Side-chain substitutions in a minibinder against an ADF-H domain

The binding site on this ADF-H domain-containing protein from Euthyneura posed a problem of mixed chemistry. A helix offered a small nonpolar patch among threonines, while a neighboring strand and its surroundings presented amides and charges of both signs. A binder had to cover the first surface and compensate the polar groups of the second for any water it displaced.

Target sequence: MASGVKVADDTVELYKAMKLRKTNNRYLIMYIDQTDGLIKVEYTKERDDSISQEEEFKEFLDRLPSDVGRYCIVDLTIPQKNGALKDIMFLITWCPSGATTKSHIMYTTSKKALTDKIREGMTDIQANDLSDLDYRDLLDRGCK

Starting 64-residue minibinder: QKEKEKAFLERRAIVMNNFFDNYNYKIKKAERKGKSREEIIEYFSKLYKELQEFFEKEYKAILQ

In silico complex, binder last:
């Protein structure tokens, strides 16, 4: 056991609801609650058809703290090489350069606990600053 | 004592494997885009030093 961190039951349920399309979420932001050692959802955002997906992604980036880690799930609709549209879920491990070494290690070592519960079918990204989360790059990673 | 040392080695291995995978990914991305690698090397060099200092401190605590 790398860190002893576990995933809160509510977090698993929100992920499942998002994956199974029981909710209309564009993204979830999760954190490690050090008081009880659980990964919990800090924020959810429903899809907003009044703005572009790129604008929604920029709003997501604005919610990322500069000094502490997060785990994020972002669902993007991406054109494939054959012209079909596909919904790709990205699992983002946010380890910003402004965070402490302890925070970096905690989020790195706790990721397996998260992926053992929720990773099915997601494209994995680790980001250390916003330049690692370029919208066009994510479209390229999800285009097969 | 042996359980603590085993857990430490597993944690260090996870962190350092992640470190090198992330470094290699960013270096290859910079090469694809024709961008300089200097800032990436500087960041990961600093992070490497911080990680080694953190793990050295944790290991010493286990030996006590």
């Amino acid at each position: 056991m790398a860190s002893g961190v576990k995933v809160a039951d509510d977090t698993v349920e929100l992920y499942k609801a998002m994956k199974l399309r029981k909710t209309n979420n564009r993204y979830l932001i999760m954190y490690i609650d050090q008081t009880d050692g659980l990964i919990k959802v800090e924020y959810t955002k429903e899809r907003d058809d009044s703005i572009s997906q790129e604008e929604e992604f920029k709003e997501f980036l604005d919610r990322l703290p500069s000094d502490v880690g997060r785990y994020c799930i972002v669902d993007l609709t991406i054109p494939q090489k054959n012209g079909a549209l596909k919904d790709i879920m990205f699992l983002i491990t946010w380890c910003p350069s402004g965070a402490t070494t302890k925070s970096h290690i905690m989020y790195t070592t706790s990721k397996k606990a998260l992926t053992d519960k929720i990773r099915e079918g997601m494209t994995d990204i680790q980001a250390n600053d916003l330049s690692d989360l370029d919208y066009r790059d994510l479209l390229d990673r999800g285009c097969k | 004592q042996k359980e603590k040392e085993k857990a430490f080695l597993e944690r260090r291995a996870i962190v350092m494997n992640n470190f090198f995978d992330n470094y290699n990914y960013k270096i290859k991305k910079a090469e694809r885009k024709g961008k300089s690698r200097e800032e990436i090397i500087e960041y990961f060099s600093k992070l490497y030093k911080e990680l080694q200092e953190f793990f050295e401190k944790e290991y010493k605590a286990i030996l006590q």

All structures and binding outcomes described here were computational estimates, and none was measured experimentally.

In the starting model, binder residues Val15, Leu51, Phe54 and Phe55 gathered around target Ile105. The binder's first helix also ran past target Gln126 and Asn128 toward Asp132, Asp137 and Arg141. Each mutant was made from the current lead, initially the starting design, and compared with it. Substitutions were carried forward only when they improved the prediction.

The first mutant had tyrosine in place of Arg11, which lay against target Thr109, and tryptophan in place of Phe55, which touched target Ile105. The pair was predicted to be very harmful, and no reliable binding arrangement emerged. The bulky rings may have crowded the target helix, although neither could be blamed individually.

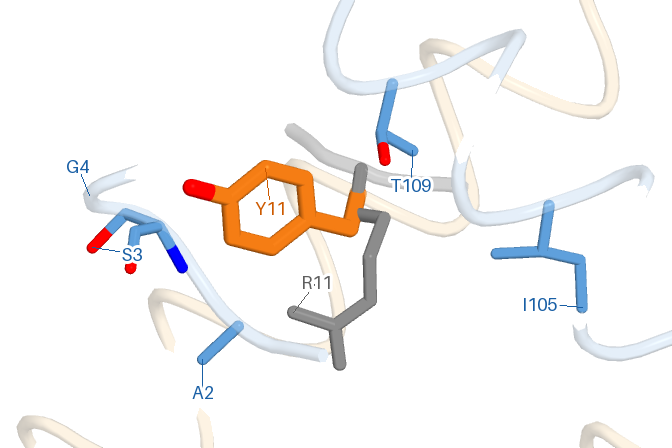
Tyrosine in place of Arg11 near target Ala2, Ile105 and Thr109, with the old side chain gray, the new one orange and target residues blue. Throughout, dashed lines are the polar contacts of just the one model drawn; the description keeps to bonds found in a majority of the models.

The next mutant combined leucine in place of Asn22 with arginine in place of Lys29, both on the first helix. Asn22 had touched target Gln126 and hydrogen-bonded to Asn128, while Lys29 formed a salt bridge with target Asp137. The combination was predicted to be harmless but brought no gain. Leucine rested against target Gln126, Ala127 and Asn128 without the hydrogen bond, and arginine kept the salt bridge while bonding to the backbone of target Ser131. Gains and losses may have canceled.

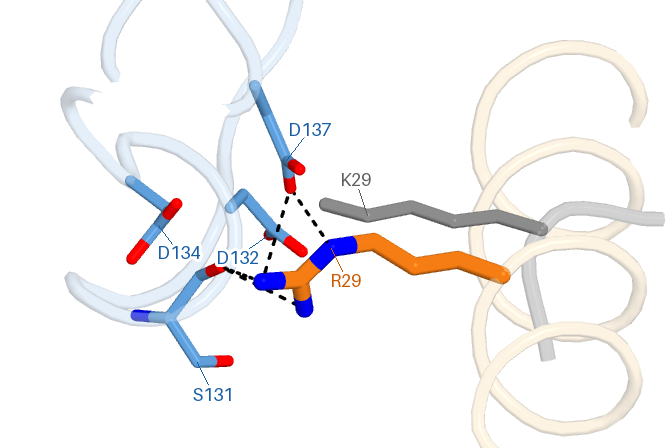
Arginine in place of Lys29, with target Ser131, Asp132 and Asp137.

Arginine in place of Lys26 altered a residue that hydrogen-bonded to target Asn128 and paired with Asp132. Despite conserving charge, it was predicted to be severely harmful, leaving the binder without a dependable placement. This position may suit the compact ammonium group of lysine better than a broad guanidinium.

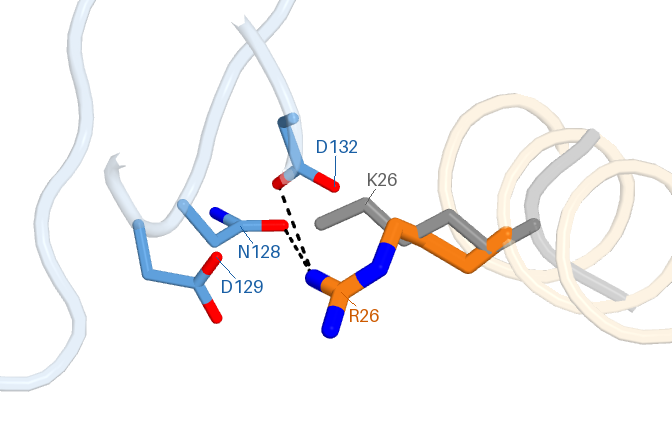
Arginine in place of Lys26, with target Asn128, Asp129 and Asp132.

On the second helix, lysine was put in place of Leu47, which leaned on target His104. The predicted effect was neutral. Lysine maintained the contact, probably because its methylene chain could stand in for leucine.

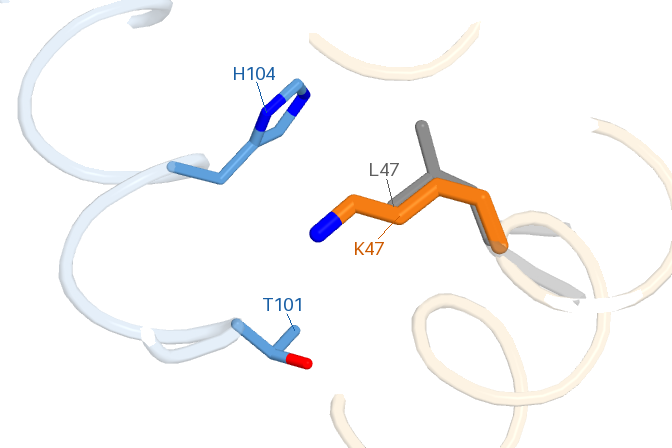
Lysine in place of Leu47, beside target Thr101 and His104.

Glycine in place of Phe44 was paired with phenylalanine in place of Glu50. The original residues only grazed target Asn128 and Thr101, respectively. Modelling indicated a very harmful change, with no credible complex. Those marginal contacts did not explain the result, but glycine may have destabilized the second helix, or the new ring may have fitted poorly.

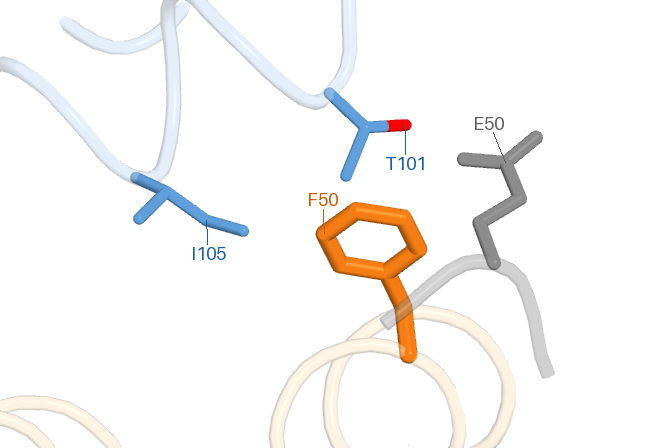
Phenylalanine in place of Glu50, with target Thr101 and Ile105.

Another mutant carried methionine in place of Arg11, the neighbor of target Thr109, and tyrosine in place of Phe20, which had no consistent target partner. These were predicted to be harmless together. Methionine settled against target Ile105, perhaps compensating as binder Phe55 lost that contact and binder Phe54 lost its contact with target Lys102.

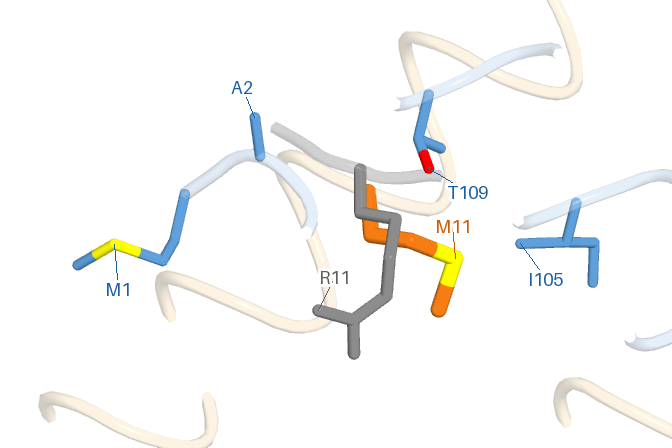
Methionine in place of Arg11, with target Met1, Ala2, Ile105 and Thr109.

Phenylalanine in place of Tyr25 removed the hydroxyl from a residue that hydrogen-bonded to target Arg141. Predicted binding was essentially unchanged. The remaining ring only brushed that arginine, suggesting that the hydrogen bond contributed little.

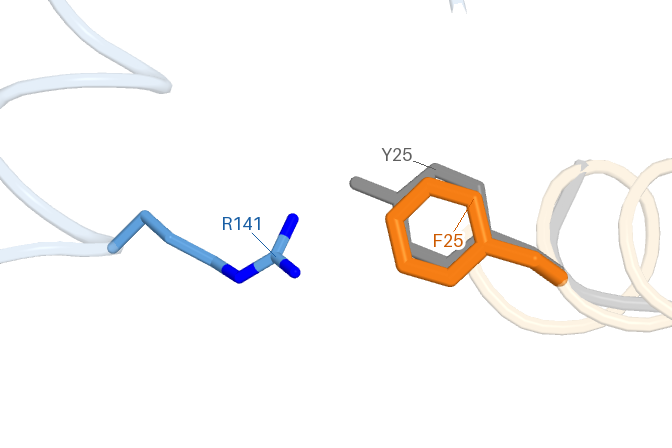
Phenylalanine in place of Tyr25, beside target Arg141.

Histidine was then put in place of Lys29, a salt-bridge partner of target Asp137, and was predicted to be harmless. It made no lasting target contact, but binder Arg32 paired with target Asp137 and Asp140, and binder Lys35 with target Asp129. Nearby cations apparently made up for the loss.

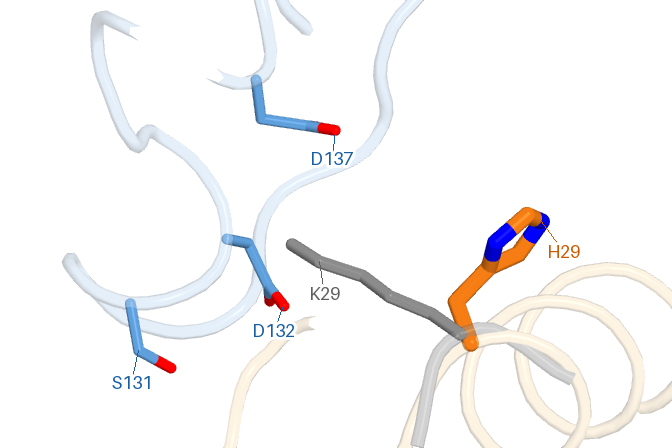
Histidine in place of Lys29, with target Ser131, Asp132 and Asp137.

Arginine in place of Lys29, now alone, again altered the residue paired with target Asp137. It was predicted to be helpful, and this mutant became the current lead. Arginine retained the salt bridge and added a hydrogen bond to the backbone of target Ser131, plausibly because guanidinium can donate in several directions. By implication, leucine at binder position 22 had offset this benefit earlier.

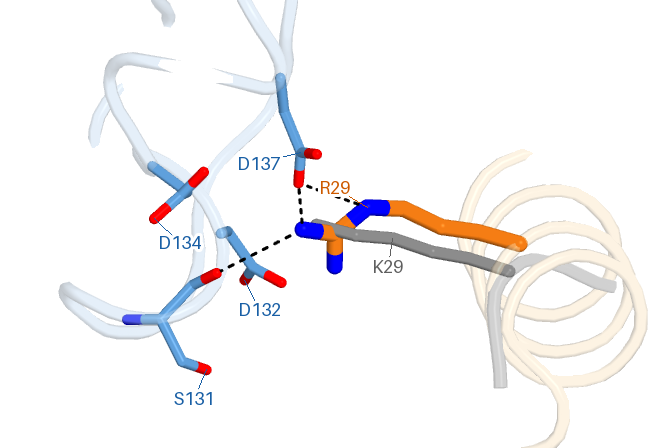
Arginine in place of Lys29, among target Ser131, Asp132, Asp134 and Asp137.

Glutamine in place of Arg11 came with tryptophan in place of Tyr43. In the current lead, Arg11 touched target Ala2, and Tyr43 lay against target Ser97 and Asn128. The pair was predicted to be harmful. Glutamine met target Ile105 and Thr109, and tryptophan kept the tyrosine's partners, but binder Arg29 lost its salt bridge to target Asp137 and rested on Asp132. That indirect loss may have mattered, whichever substitution caused it.

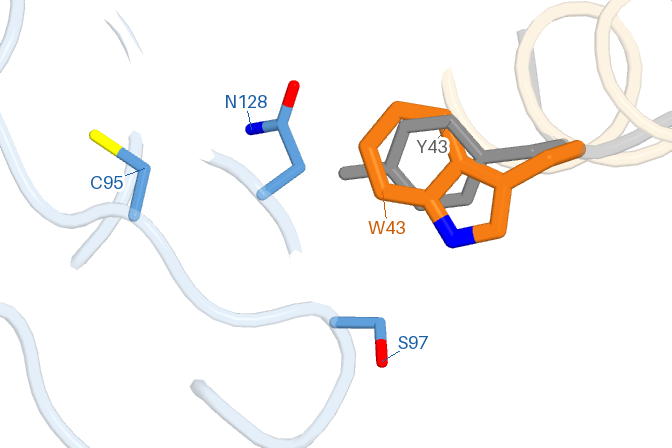
Tryptophan in place of Tyr43, with target Cys95, Ser97 and Asn128.

Arginine in place of Lys26 recurred in the current lead, where the lysine still engaged target Asn128 and Asp132. Once more it was predicted to be very harmful. This time arginine reproduced the lysine's interactions, and only the contact between binder Phe54 and target Lys102 disappeared. The contacts hardly explained so large a penalty, but its recurrence suggested a specific preference for lysine.

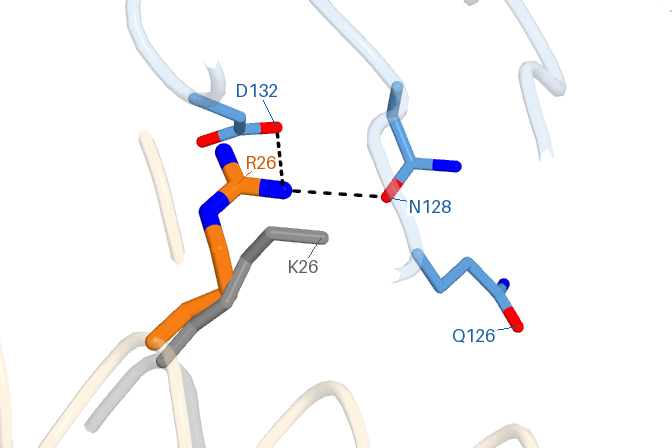
Arginine in place of Lys26, with target Gln126, Asn128 and Asp132.

Methionine in place of Phe54 exchanged a ring spanning target Thr101, Lys102 and Ile105 for a flexible chain. The computed effect was strongly harmful. Methionine reached the same residues, while binder Glu50 gained contact with target Thr101 and binder Ile14 parted from target Thr109. The binder may have shifted, but the cause remained unclear.

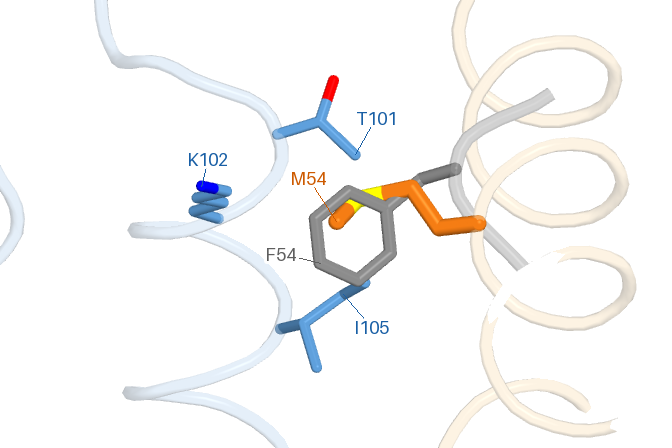
Methionine in place of Phe54, against target Thr101, Lys102 and Ile105.

Lysine in place of Tyr59 changed a second-helix residue with no persistent target contact. It was predicted to be harmless. The lysine likewise found no partner, consistent with a position outside the interface.

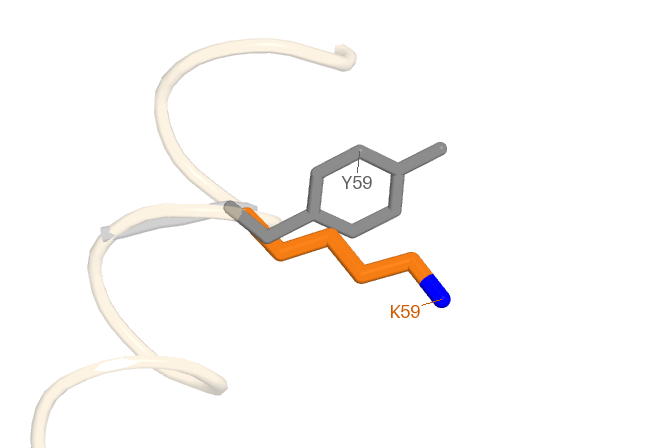
Lysine in place of Tyr59, with no target residue near enough to draw.

Serine in place of Glu50, which skimmed target Thr101, was combined with valine in place of Phe55, which abutted target Ile105. The prediction was of a very harmful change, and the binder could not be positioned reliably. Valine, short and unfavorable in helices, may have weakened packing around the isoleucine, although its effect was not separated from that of serine.

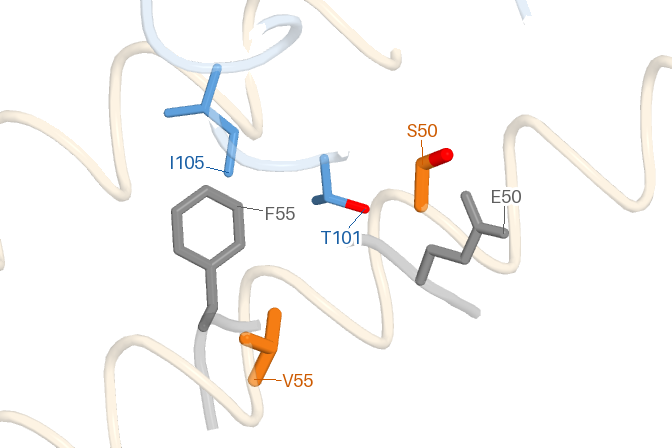
Valine in place of Phe55 and serine in place of Glu50, laid onto the earlier design's pose near target Thr101 and Ile105.

A further mutant had arginine in place of both Lys2, which lacked a regular target contact, and Glu50, at the fringe of target Thr101. Predicted to be helpful, it became the current lead, carrying both substitutions forward. Binder Arg2 remained unengaged, whereas Arg50 hydrogen-bonded to target Thr101 and the backbone of Ala99. The long hydrogen-bond donor at position 50 was thus the likelier contributor, though it was never tested alone.

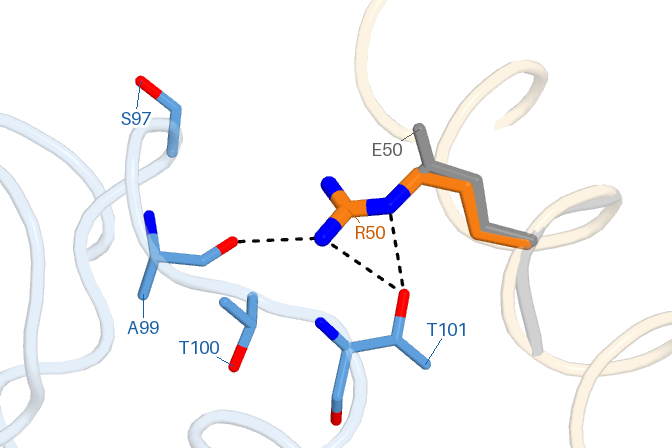
Arginine in place of Glu50, with target Ser97, Ala99, Thr100 and Thr101.

Glutamate was next put in place of Phe54, still lying across target Thr101, Lys102 and Ile105. The substitution was predicted to be harmless, without improving on the lead. Glutamate preserved those contacts and formed a salt bridge with the lysine, although binder Arg11 left target Thr109. Charge pairing may have compensated for the ring as methionine could not, but the two were tested in different leads.

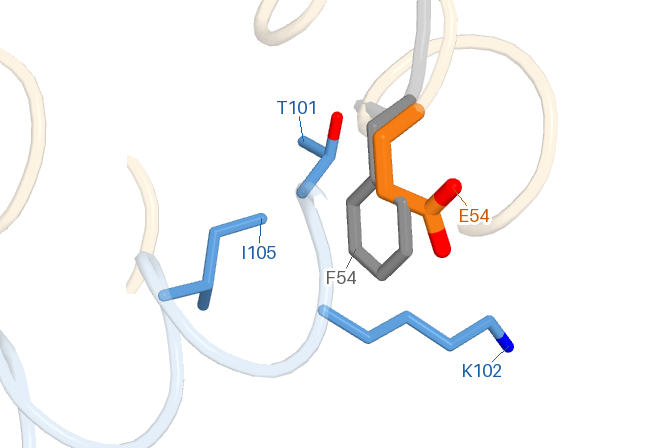
Glutamate in place of Phe54, against target Thr101, Lys102 and Ile105.

Glycine in place of Lys33 removed a side chain paired with target Asp137. The modelled outcome was neutral. Glycine scarcely reached target Ser131, and binder Arg29 lost interactions with target Ser131 and Asp132, while binder Lys35 gained a salt bridge to target Asp129. This acidic edge again seemed to accept alternative pairings.

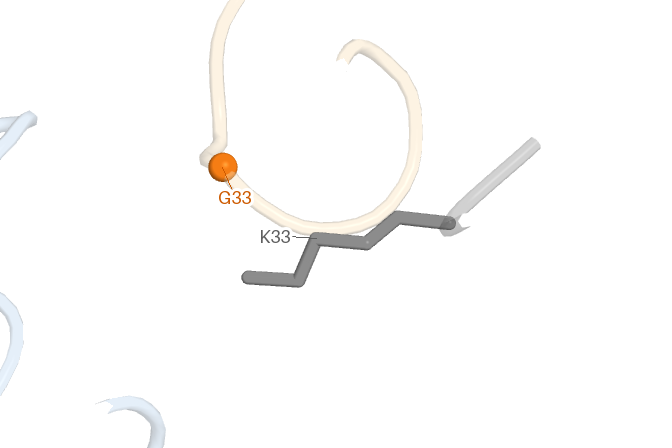
Glycine in place of Lys33, with the old binder laid onto the new pose and no target residue near enough to draw.

Tyrosine in place of Ile14 accompanied asparagine in place of Phe55. The old side chains had contacted target Thr109 and Ile105, respectively. Together the substitutions were predicted to be harmful. Tyrosine lay against target Thr108 and Thr109 and hydrogen-bonded to the former's backbone, but asparagine made no sustained contact. Lost nonpolar cover on the isoleucine may have outweighed the new interactions.

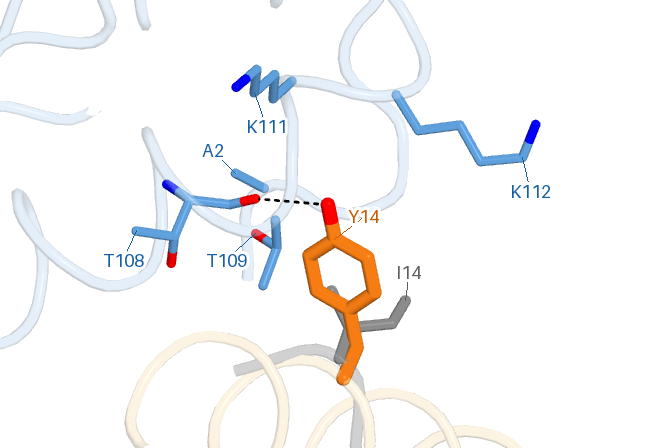
Tyrosine in place of Ile14, near target Ala2, Thr108 and Thr109.

Aspartate in place of Asn22 put a charge on a residue that touched target Gln126 and hydrogen-bonded to Asn128. It was predicted to be helpful and was retained. Aspartate hydrogen-bonded to target Gln126 instead, and binder Lys26 gained a bond to that glutamine's backbone. Better pairing with the strand apparently outweighed changes at binder Arg29, which lost its bond to target Ser131 and approached the like charge of target Arg141.

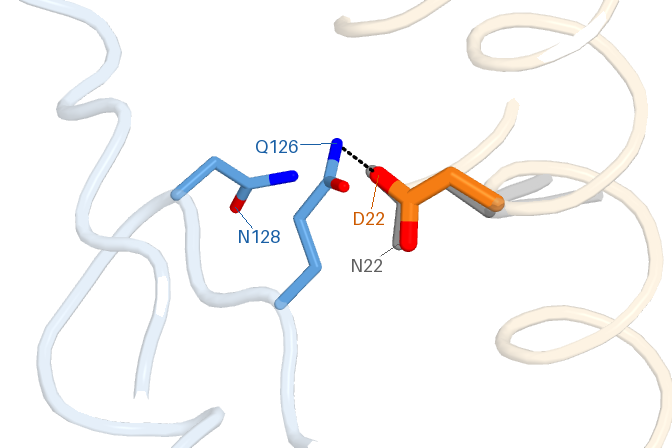
Aspartate in place of Asn22, with target Gln126 and Asn128.

This mutant was the best design overall, with arginine in place of Lys2, Lys29 and Glu50 and aspartate in place of Asn22. Its interface was modelled with confidence, and its predicted binding was far better than that of the starting design.

Final sequence: QREKEKAFLERRAIVMNNFFDDYNYKIKRAERKGKSREEIIEYFSKLYKRLQEFFEKEYKAILQ

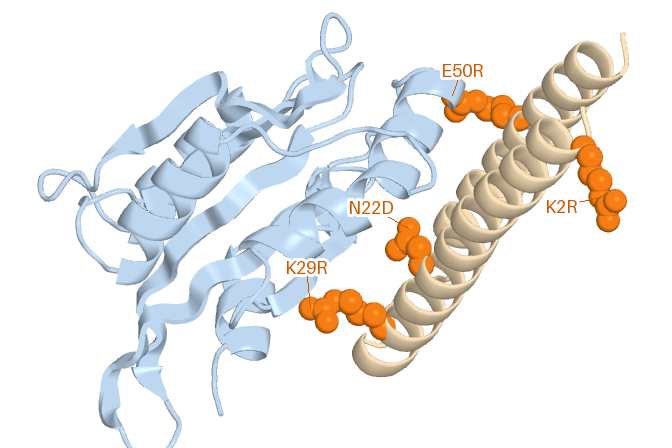
The whole final complex, with the target pale blue, the binder pale orange and side chains that differ from the start shown as orange spheres.

Overall, the predictions favored a nonpolar cluster flanked by well-matched polar groups. Binder Val15, Leu51, Phe54 and Phe55 covered target Ile105, with binder Ile14 and Tyr43 packing nearby. Along the target strand, the preferred arrangement had binder Asn18 and Asp22 bonding to target Gln126, and binder Lys26 linking that residue's backbone to target Asp132. Arginine was favored at binder position 29, facing target Asp137, and probably at position 50, facing target Ala99 and Thr101. Binder positions 25, 33, 47 and 59 tolerated the substitutions tried, and position 54 accepted glutamate opposite target Lys102. The predictions argued against arginine at binder position 26 and methionine at position 54. They also supported keeping Phe55, since every mutant lacking it fared worse, although each carried a second substitution.